Designing a nanobody against an Imm33-like protein

The target is an Imm33-like domain-containing protein from Corynebacterium.

Target sequence: MDKAAEICKKYGSAFDYPKPGTRIAIALKTLGKIPTYGLREFPMTDDPNEITWFLFCGANTGEDDFFDVMCIEHIAETLPEVMPYLGLECGFRFVIDHEGYEDVYFEAPGIS

Starting nanobody, numbered sequentially along the chain: QVQLQESGGGVVGPGGSLRLACAFSGRTSSLLAVAWFRQTPGEERDFVAAIALFGGSTSYGDFVEGRFTITRDNAKNTVNLQMNFLKPEDTADYYCAARSAFSSSSEYDYWGQGTQVTVSS

A model of the two together, with the target as the first chain:
């Protein structure tokens, strides 16, 4: 059974898995820290290849060059635990750890 | 927080060129996109151009018609708008805006003070 489709169904997301070769932002300096965060931001341009996934661990320190760019194939090698969550549609956030913690929620623009 | 400062506005003849700059400072690592908007008195703001700070994706308002180019200078935390073949209709206040990753909205979170562009006949 496809874990990514199950996660989207569980949290009420459309299933929108990135195509092969999709570029993703990842904070490589934070790897190994806990927890792992993912944010899927709404596009700000008309470019269908605009980066929408942002991944980091621990905390966003605010340093210059915090995010690096990596294709989804390399994410699978680098941070495999995020792969089931990458099908969540824009607006979704997740927080996970190695002990089974899972928090998935939608950040709806302008609804509150 | 983040501060935005525009520069490069001025007076130019029709067909001329100007280069606007938007310098951003503060906690800039969370910024996802920078855009330019313009406004004439009594009208709503018009979208001019946007650049995604990761990957360099861009988009432009229809009225730009290929005349403007938005770019990022990573070394200086600056986004530039090169404006060529300027027309009197381009006369406006030009505003820089930025959107951060942790916003609860798809709208731009930070705005500059604006810089005036005047294309005189």
């Amino acid at each position: 059974m496809d874990k990514a489709a199950e996660i989207c169904k569980k949290y009420g997301s459309a299933f929108d898995y990135p195509k092969p070769g999709t570029r993703i932002a990842i904070a490589l300096k934070t790897l190994g820290k806990i927890p792992t965060y993912g944010l899927r931001e709404f596009p700000m341009t008309d470019d269908p290849n605009e980066i929408t996934w942002f991944l980091f661990c621990g905390a966003n320190t605010g340093e210059d060059d915090f995010f690096d760019v990596m294709c989804i194939e390399h994410i699978a090698e680098t941070l495999p635990e995020v792969m089931p969550y990458l099908g969540l549609e824009c607006g979704f956030r997740f927080v996970i750890d190695h002990e089974g913690y899972e928090d998935v929620y939608f950040e709806a623009p302008g609804i509150s | 927080q983040v501060q935005l400062q525009e520069s490069g506005g001025g007076v130019v003849g029709p067909g001329g060129s100007l280069r606007l700059a938007c310098a951003f400072s503060g906690r800039t690592s969370s910024l996802l996109a920078v855009a330019w908007f313009r406004q004439t008195p009594g009208e709503e703001r018009d979208f001019v151009a946007a650049i995604a700070l990761f990957g360099g994706s861009t988009s432009y308002g229809d009225f730009v018609e290929g005349r403007f180019t938005i770019t990022r200078d990573n070394a200086k935390n600056t986004v530039n708008l090169q404006m060529n073949f300027l027309k009197p209709e381009d006369t406006a206040d030009y505003y820089c805006a930025a959107r951060s990753a942790f916003s609860s909205s798809s709208e731009y979170d930070y705005w500059g003070q604006g810089t005036q562009v005047t294309v005189s006949s």

All structures and binding outcomes here are computer predictions, not measurements.

What happens when the binder takes three swaps at once, S29A+A33T+S57R? The first two lie in CDR1 and the third in CDR2. Their original contacts are unknown, because the starting nanobody cannot be placed reliably on the target. Predicted affinity is lower. The mutant cannot be placed either, and no single swap can be blamed. The starting sequence remains the incumbent, the best design so far.

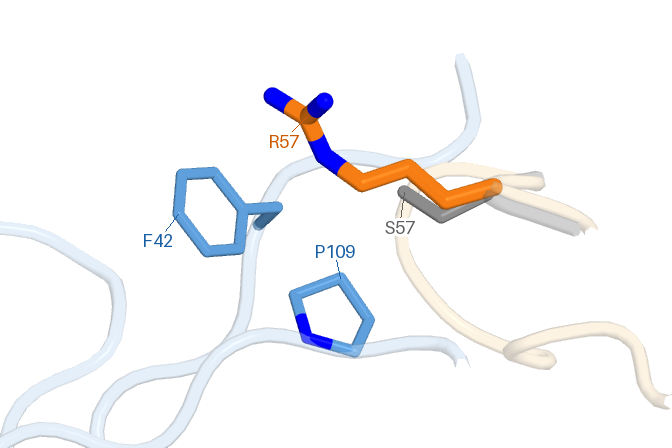
S57R near target F42 and P109, with the old binder overlaid on the new pose, the old side chain gray, the new one orange and target residues blue. Here and below, any dashes link polar atoms that lie close in one sampled model; only those that persist from model to model count as bonds in the text.

What does F102N do, trading an aromatic ring in CDR3 for a small polar amide? It is predicted to weaken binding. Neither version has a dependable position on the target, so contacts cannot explain the loss, and F102 stays.

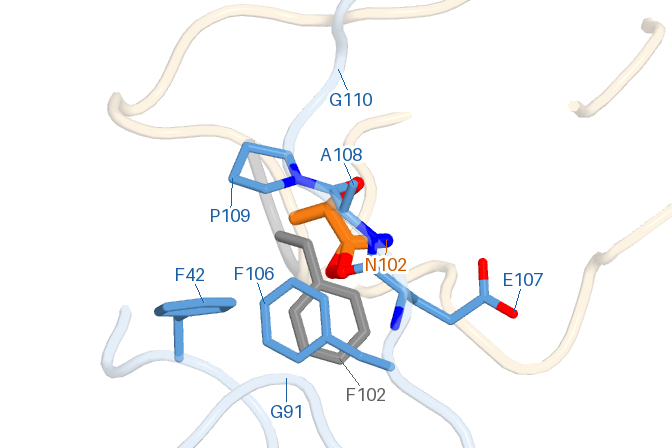
Overlay of F102N near target F42, G91 and the stretch from F106 to G110.

How does the binder respond to S59T, which keeps a CDR2 hydroxyl and adds a methyl group beside it? The modelled interaction gets weaker. The swap is chemically conservative, but the binding geometry remains uncertain and offers no reason for the result.

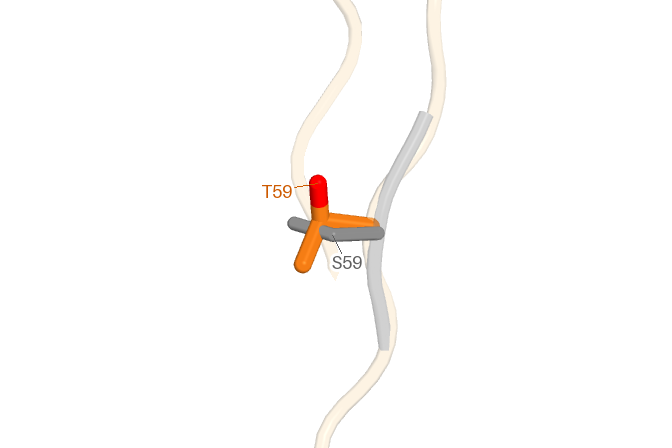
Overlay of S59T, with no target residue close enough to be drawn.

What about S29Y, which puts a large aromatic side chain in place of a small serine in CDR1? Predicted binding is reduced, and the swap is dropped. The ring may be hard to accommodate, though there are no trustworthy contacts to check that against.

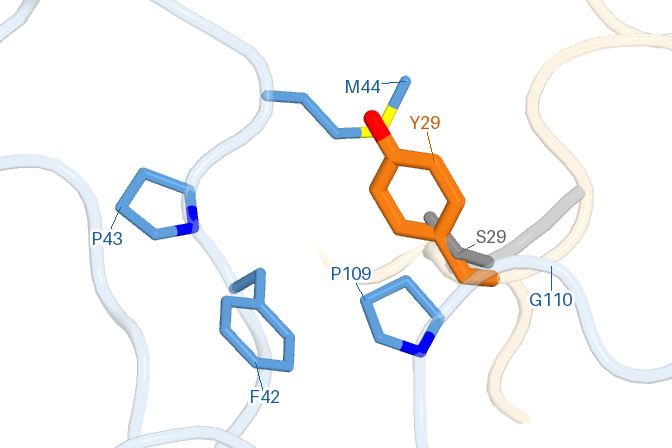
Overlay of S29Y near target F42, P43, M44, P109 and G110.

What if S59A simply removes the hydroxyl from that CDR2 serine at position 59? This is predicted to diminish binding, again without a settled pose. Both a slightly larger and a slightly smaller residue fall behind serine, so bulk alone seems an incomplete explanation.

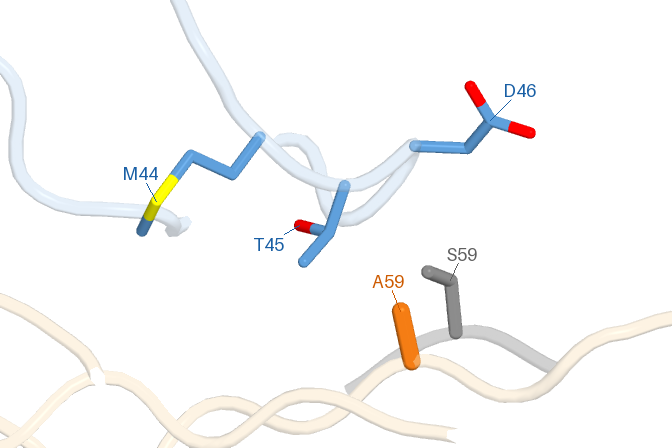
S59A beside target M44, T45 and D46.

How does S105P fare, with proline restricting the CDR3 backbone and removing its amide hydrogen? The mutant's predicted affinity is lower than the incumbent's. Its placement is unresolved, so an effect on loop shape cannot be told apart from the loss of the serine side chain.

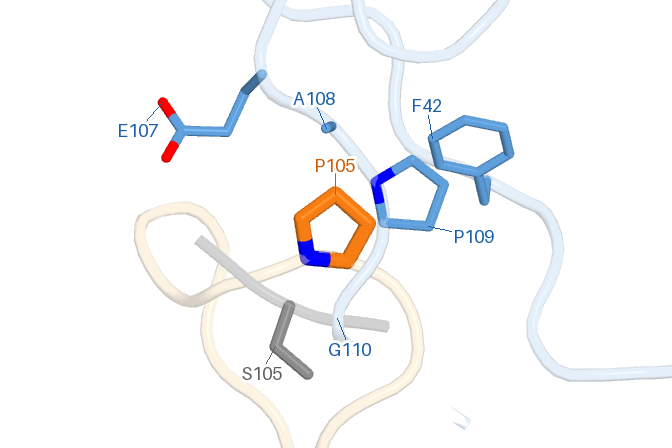
S105P near target F42 and the stretch from E107 to G110.

And S105I, which gives the same CDR3 position a branched hydrophobic side chain? It is predicted to weaken binding as well. Isoleucine and proline both lack serine's hydroxyl, which might matter, but no reliable interface supports that guess. S105 is retained.

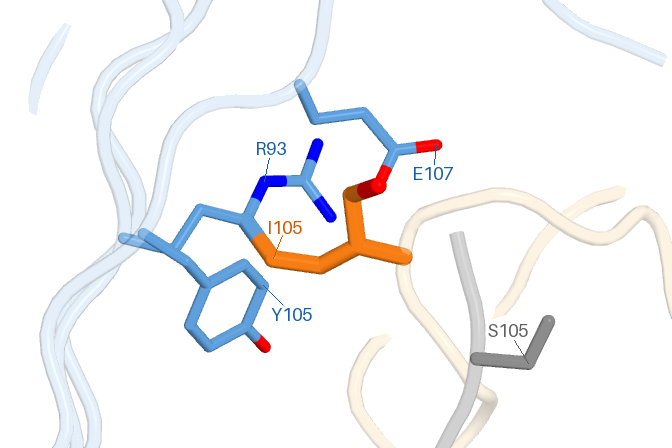
Overlay of S105I near target R93, Y105 and E107.

What comes of A52L+A101G+S105R, which enlarges a CDR2 side chain while adding flexibility and positive charge to CDR3? The modelled interaction gets weaker, and the binder still finds no convincing orientation. The three effects cannot be separated, and none of the swaps is kept.

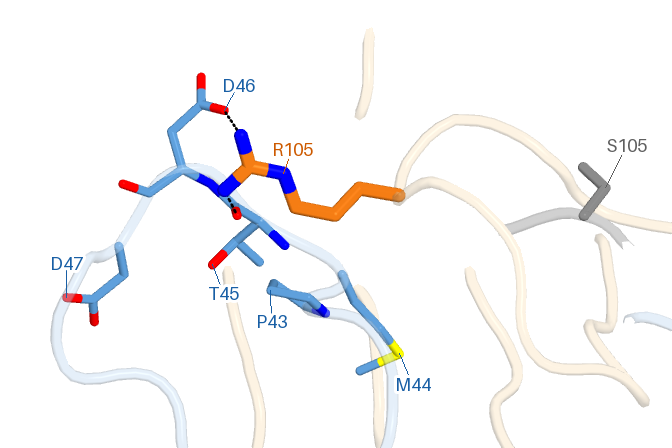
Overlay of S105R near target residues P43 to D47.

How does S29N+F54S+F102L compare, placing an amide in CDR1 and removing aromatic rings from CDR2 and CDR3? Predicted binding is reduced. Phenylalanines often supply buried surface at an interface, but with simultaneous swaps and no credible pose, the loss cannot be assigned to either ring.

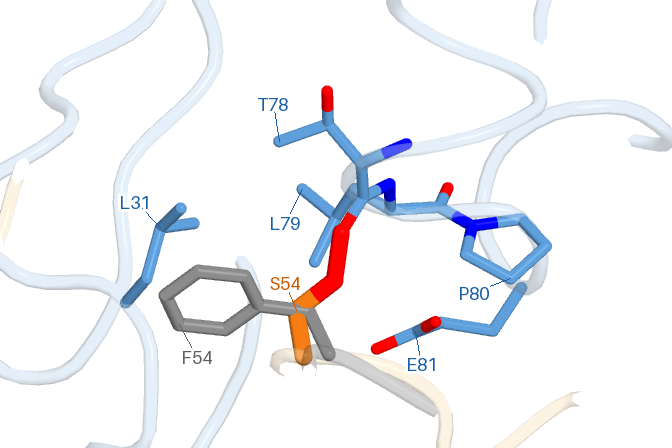
Overlay of binder swap F54S near target L31, T78, L79, P80 and E81.

What is the effect of Y108V, which replaces a CDR3 tyrosine with a short, purely hydrophobic side chain? The swap is predicted to diminish binding. The complex is too uncertain to show why, and the tyrosine stays in the incumbent.

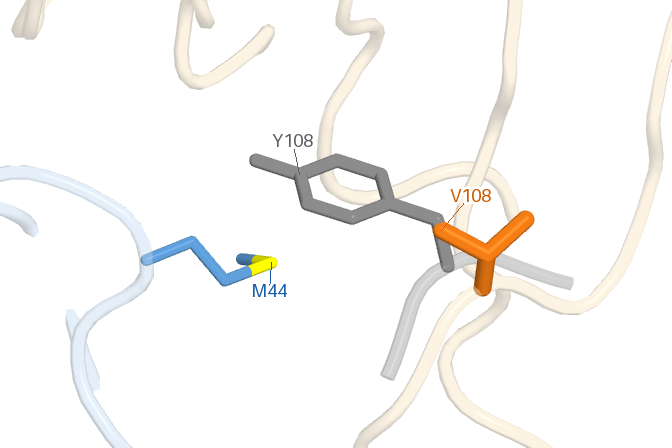
Y108V with target M44.

Does it matter if A52G strips a methyl group from CDR2 and frees the backbone there? Predicted affinity is lower. No dependable contacts account for the change, and the starting sequence is still the incumbent.

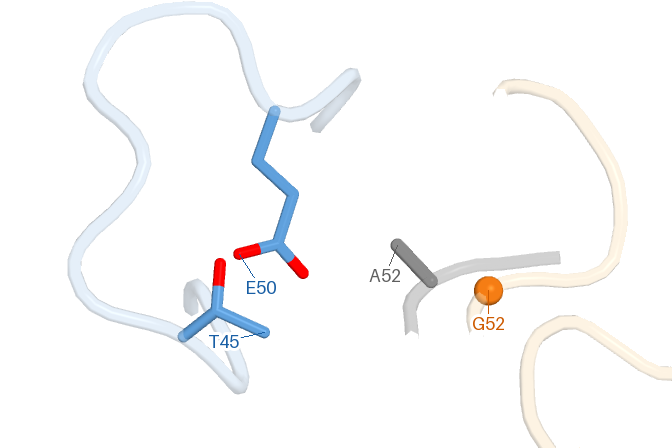
A52G near target T45 and E50.

What happens with G55P, which exchanges a flexible CDR2 glycine for a rigid proline? Predicted binding is greatly improved, and this mutant becomes the incumbent. The binder now has a well-defined position, with P55 resting against E50 in a target loop. That contact seems modest for so large a gain. A plausible inference is that proline, by limiting backbone rotation, also holds CDR2 in a shape that fits the target.

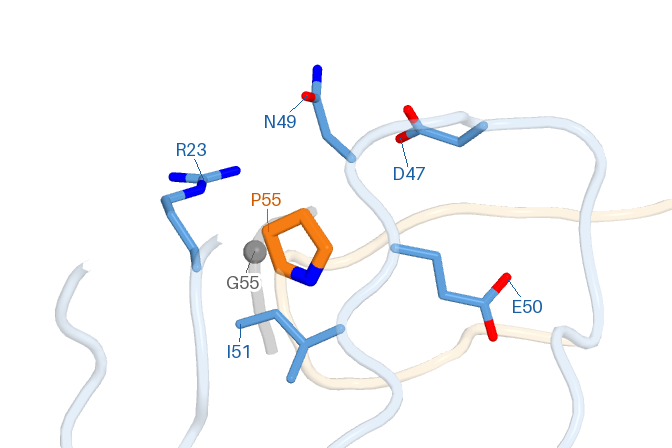
G55P among target R23, D47, N49, E50 and I51.

How does the new incumbent take S29I? In CDR1, binder S29 hydrogen bonds to the backbone of target E63 and lies against target D64 and F66. The modelled interaction gets much weaker, and the swap is discarded. The mutant no longer has a reliable pose. Isoleucine's side chain cannot make the hydrogen bond, and, taken with the earlier tyrosine, it suggests that bulk is poorly suited to a position beside this acidic loop.

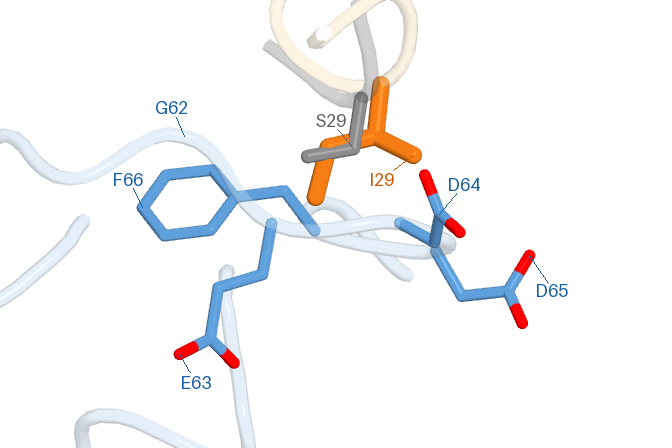
S29I beside target residues G62 to F66.

What does S59Y do in CDR2, where the serine sits against target T45? It is predicted to weaken binding sharply, and the binder's placement becomes uncertain. Tyrosine may be too large for the space. Since threonine and alanine also lose ground in the starting background, the position may favor serine's particular combination of small size and polarity. S59 stays.

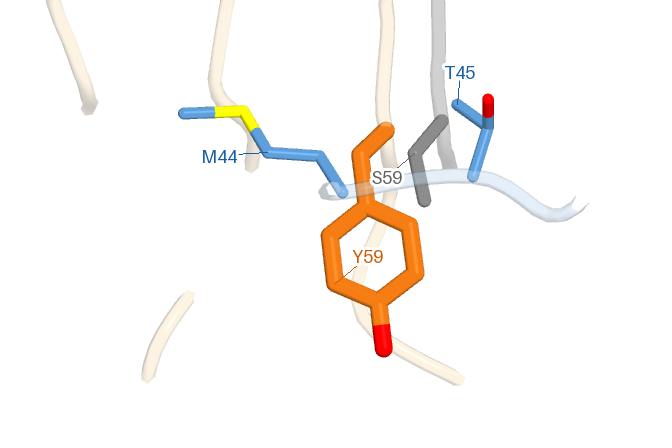
S59Y near target M44 and T45.

What about Y108R, given that this CDR3 tyrosine only grazes target M44? Predicted affinity is higher, and R108 joins P55 in the incumbent. The arginine forms salt bridges with target E41 and E107 and a hydrogen bond to the backbone of target A108. It also lies against target R93, a like charge, but attraction to the glutamates probably outweighs the repulsion. The valine tried earlier offers no such pairing.

The whole binder shifts too, so the gain may not be purely local. Binder S29 gains a hydrogen bond to the backbone of target G62, while binder A97 and R99 meet target I111 and E41, respectively. Binder S29 leaves target F66, and binder S103 loses a backbone hydrogen bond to target R93. Binder P55 parts from target E50, which fits the idea that its main role is to shape CDR2.

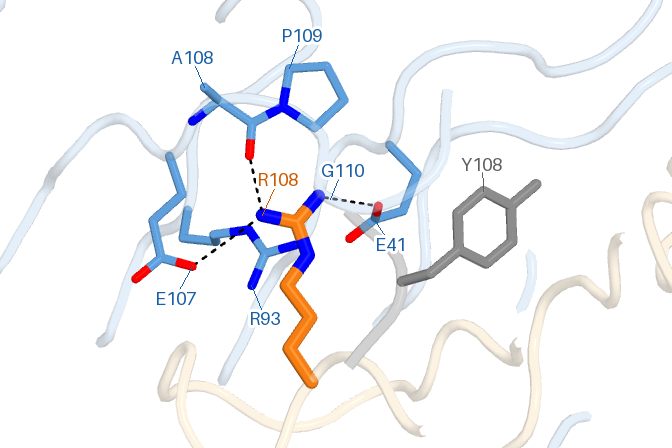
Overlay of Y108R near target E41, R93 and the stretch from E107 to G110.

What if S29G removes the side chain at CDR1 position 29 altogether? The serine now hydrogen bonds to the backbone of target G62 and E63 and touches target D64. The swap is predicted to strengthen binding and is carried forward. G29 gives up the contacts with E63 and D64 and makes a backbone-to-backbone hydrogen bond with target G62. Elsewhere, binder F54 gains contact with target V69. Glycine probably lets the two main chains approach closely, which would also account for the poorer showing of isoleucine and tyrosine.

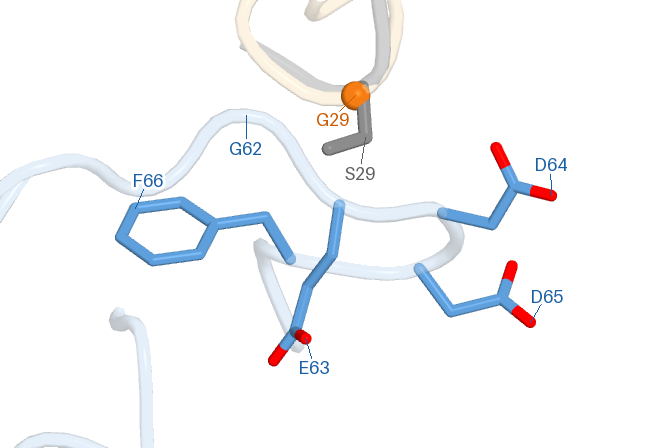
S29G beside target G62, E63, D64, D65 and F66.

How does S57Y fare, replacing a CDR2 serine that nestles against target T45 and D47 and hydrogen bonds to D47? Predicted binding is greatly reduced, so the incumbent stands. The mutant cannot be placed with confidence. Tyrosine carries its hydroxyl much farther from the backbone, so it probably loses the hydrogen bond and crowds the target loop. The earlier mutant containing S57R is consistent with a size limit, though its other swaps cloud the comparison.

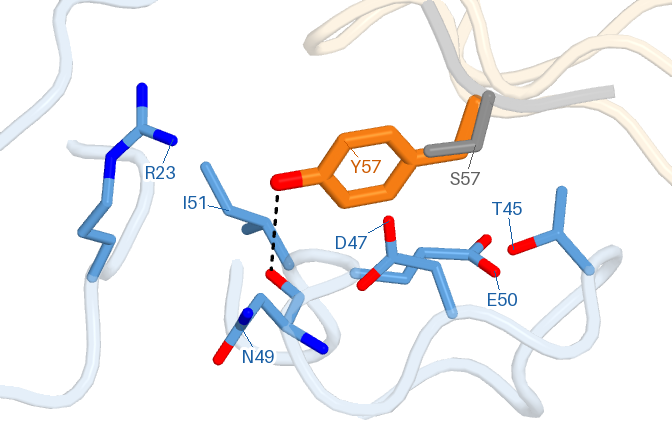
S57Y among target R23, T45, D47, N49, E50 and I51.

What changes when R99K trades one positive side chain for another in CDR3? The arginine contacts target E41, M44 and I111, forming a salt bridge with E41 and hydrogen bonds to the backbone of target F42 and I111. Predicted binding is essentially unchanged, and the incumbent keeps R99. Lysine preserves all these contacts except the hydrogen bond to I111, suggesting that a long, positive side chain does most of the job without arginine's branched tip.

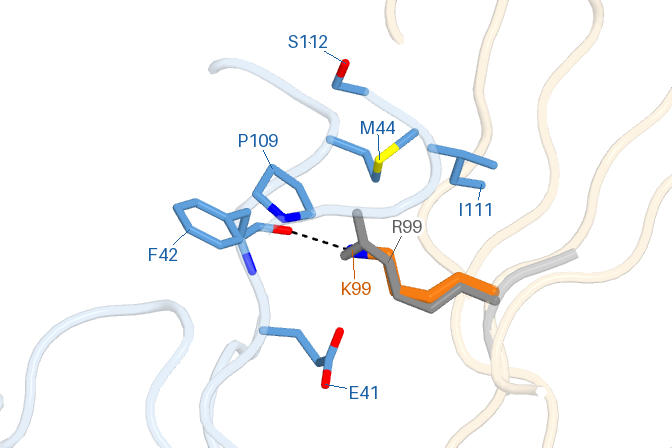
R99K among target E41, F42, M44, P109, I111 and S112.

What is the combined effect of L32F+R99K+F102N? In CDR1, L32 touches target E41, F54 and F67. In CDR3, R99 has the contacts just described and F102 leans on target N60. Together the swaps are predicted to boost binding, and all three enter the incumbent. F32 keeps target E41 and F54 but loses F67. K99 retains target M44 and I111, including the hydrogen bond to the I111 backbone, while giving up E41 and F42. N102 still touches target N60, and binder A101 gains contact with target F54.

The new ring at position 32 may fit well against target F54, but L32F is never tested alone and cannot be given the credit. By itself R99K makes little difference, and F102N lowers predicted affinity in the starting sequence, so their effects may depend on the surrounding design.

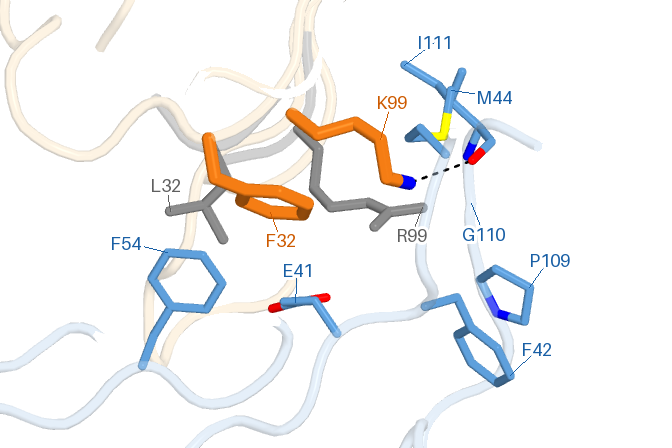
R99K and L32F near target E41, F42, M44, F54 and I111.

The best design overall carries S29G+L32F+G55P+R99K+F102N+Y108R. It has a confidently modelled interface, and its predicted affinity is far higher than that of the start.

Final sequence: QVQLQESGGGVVGPGGSLRLACAFSGRTGSLFAVAWFRQTPGEERDFVAAIALFPGSTSYGDFVEGRFTITRDNAKNTVNLQMNFLKPEDTADYYCAAKSANSSSSERDYWGQGTQVTVSS

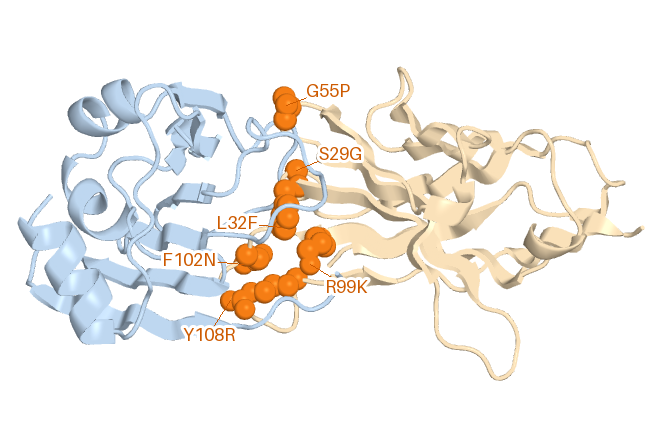
The whole final complex, with the target pale blue, the binder pale orange and side chains that differ from the start as orange spheres.

For this target, the predictions favor a CDR2 with proline at 55, probably for its shape, and small polar serines at 57 and 59 against the target loop bearing T45 and D47. Binder F54 supplies an aromatic side chain to the hydrophobic patch of target I51, F54, F67 and V69. In CDR1 they favor glycine at 29, whose backbone pairs with target G62. The best design also sets a hydrophobic ring at 32 and a small alanine at 101 against target F54.

In CDR3, the predictions favor arginine at 108, which in the final complex keeps its salt bridge to target E107. Position 99 accepts either arginine or lysine, reaching target M44 and I111. Binder F37, A97, D109 and W111 also gather around target I111, although no swap tests them. The changes to avoid, by these predictions, are bulky side chains at binder positions 29, 57 and 59, where a single swap can undo a well-defined modelled interface.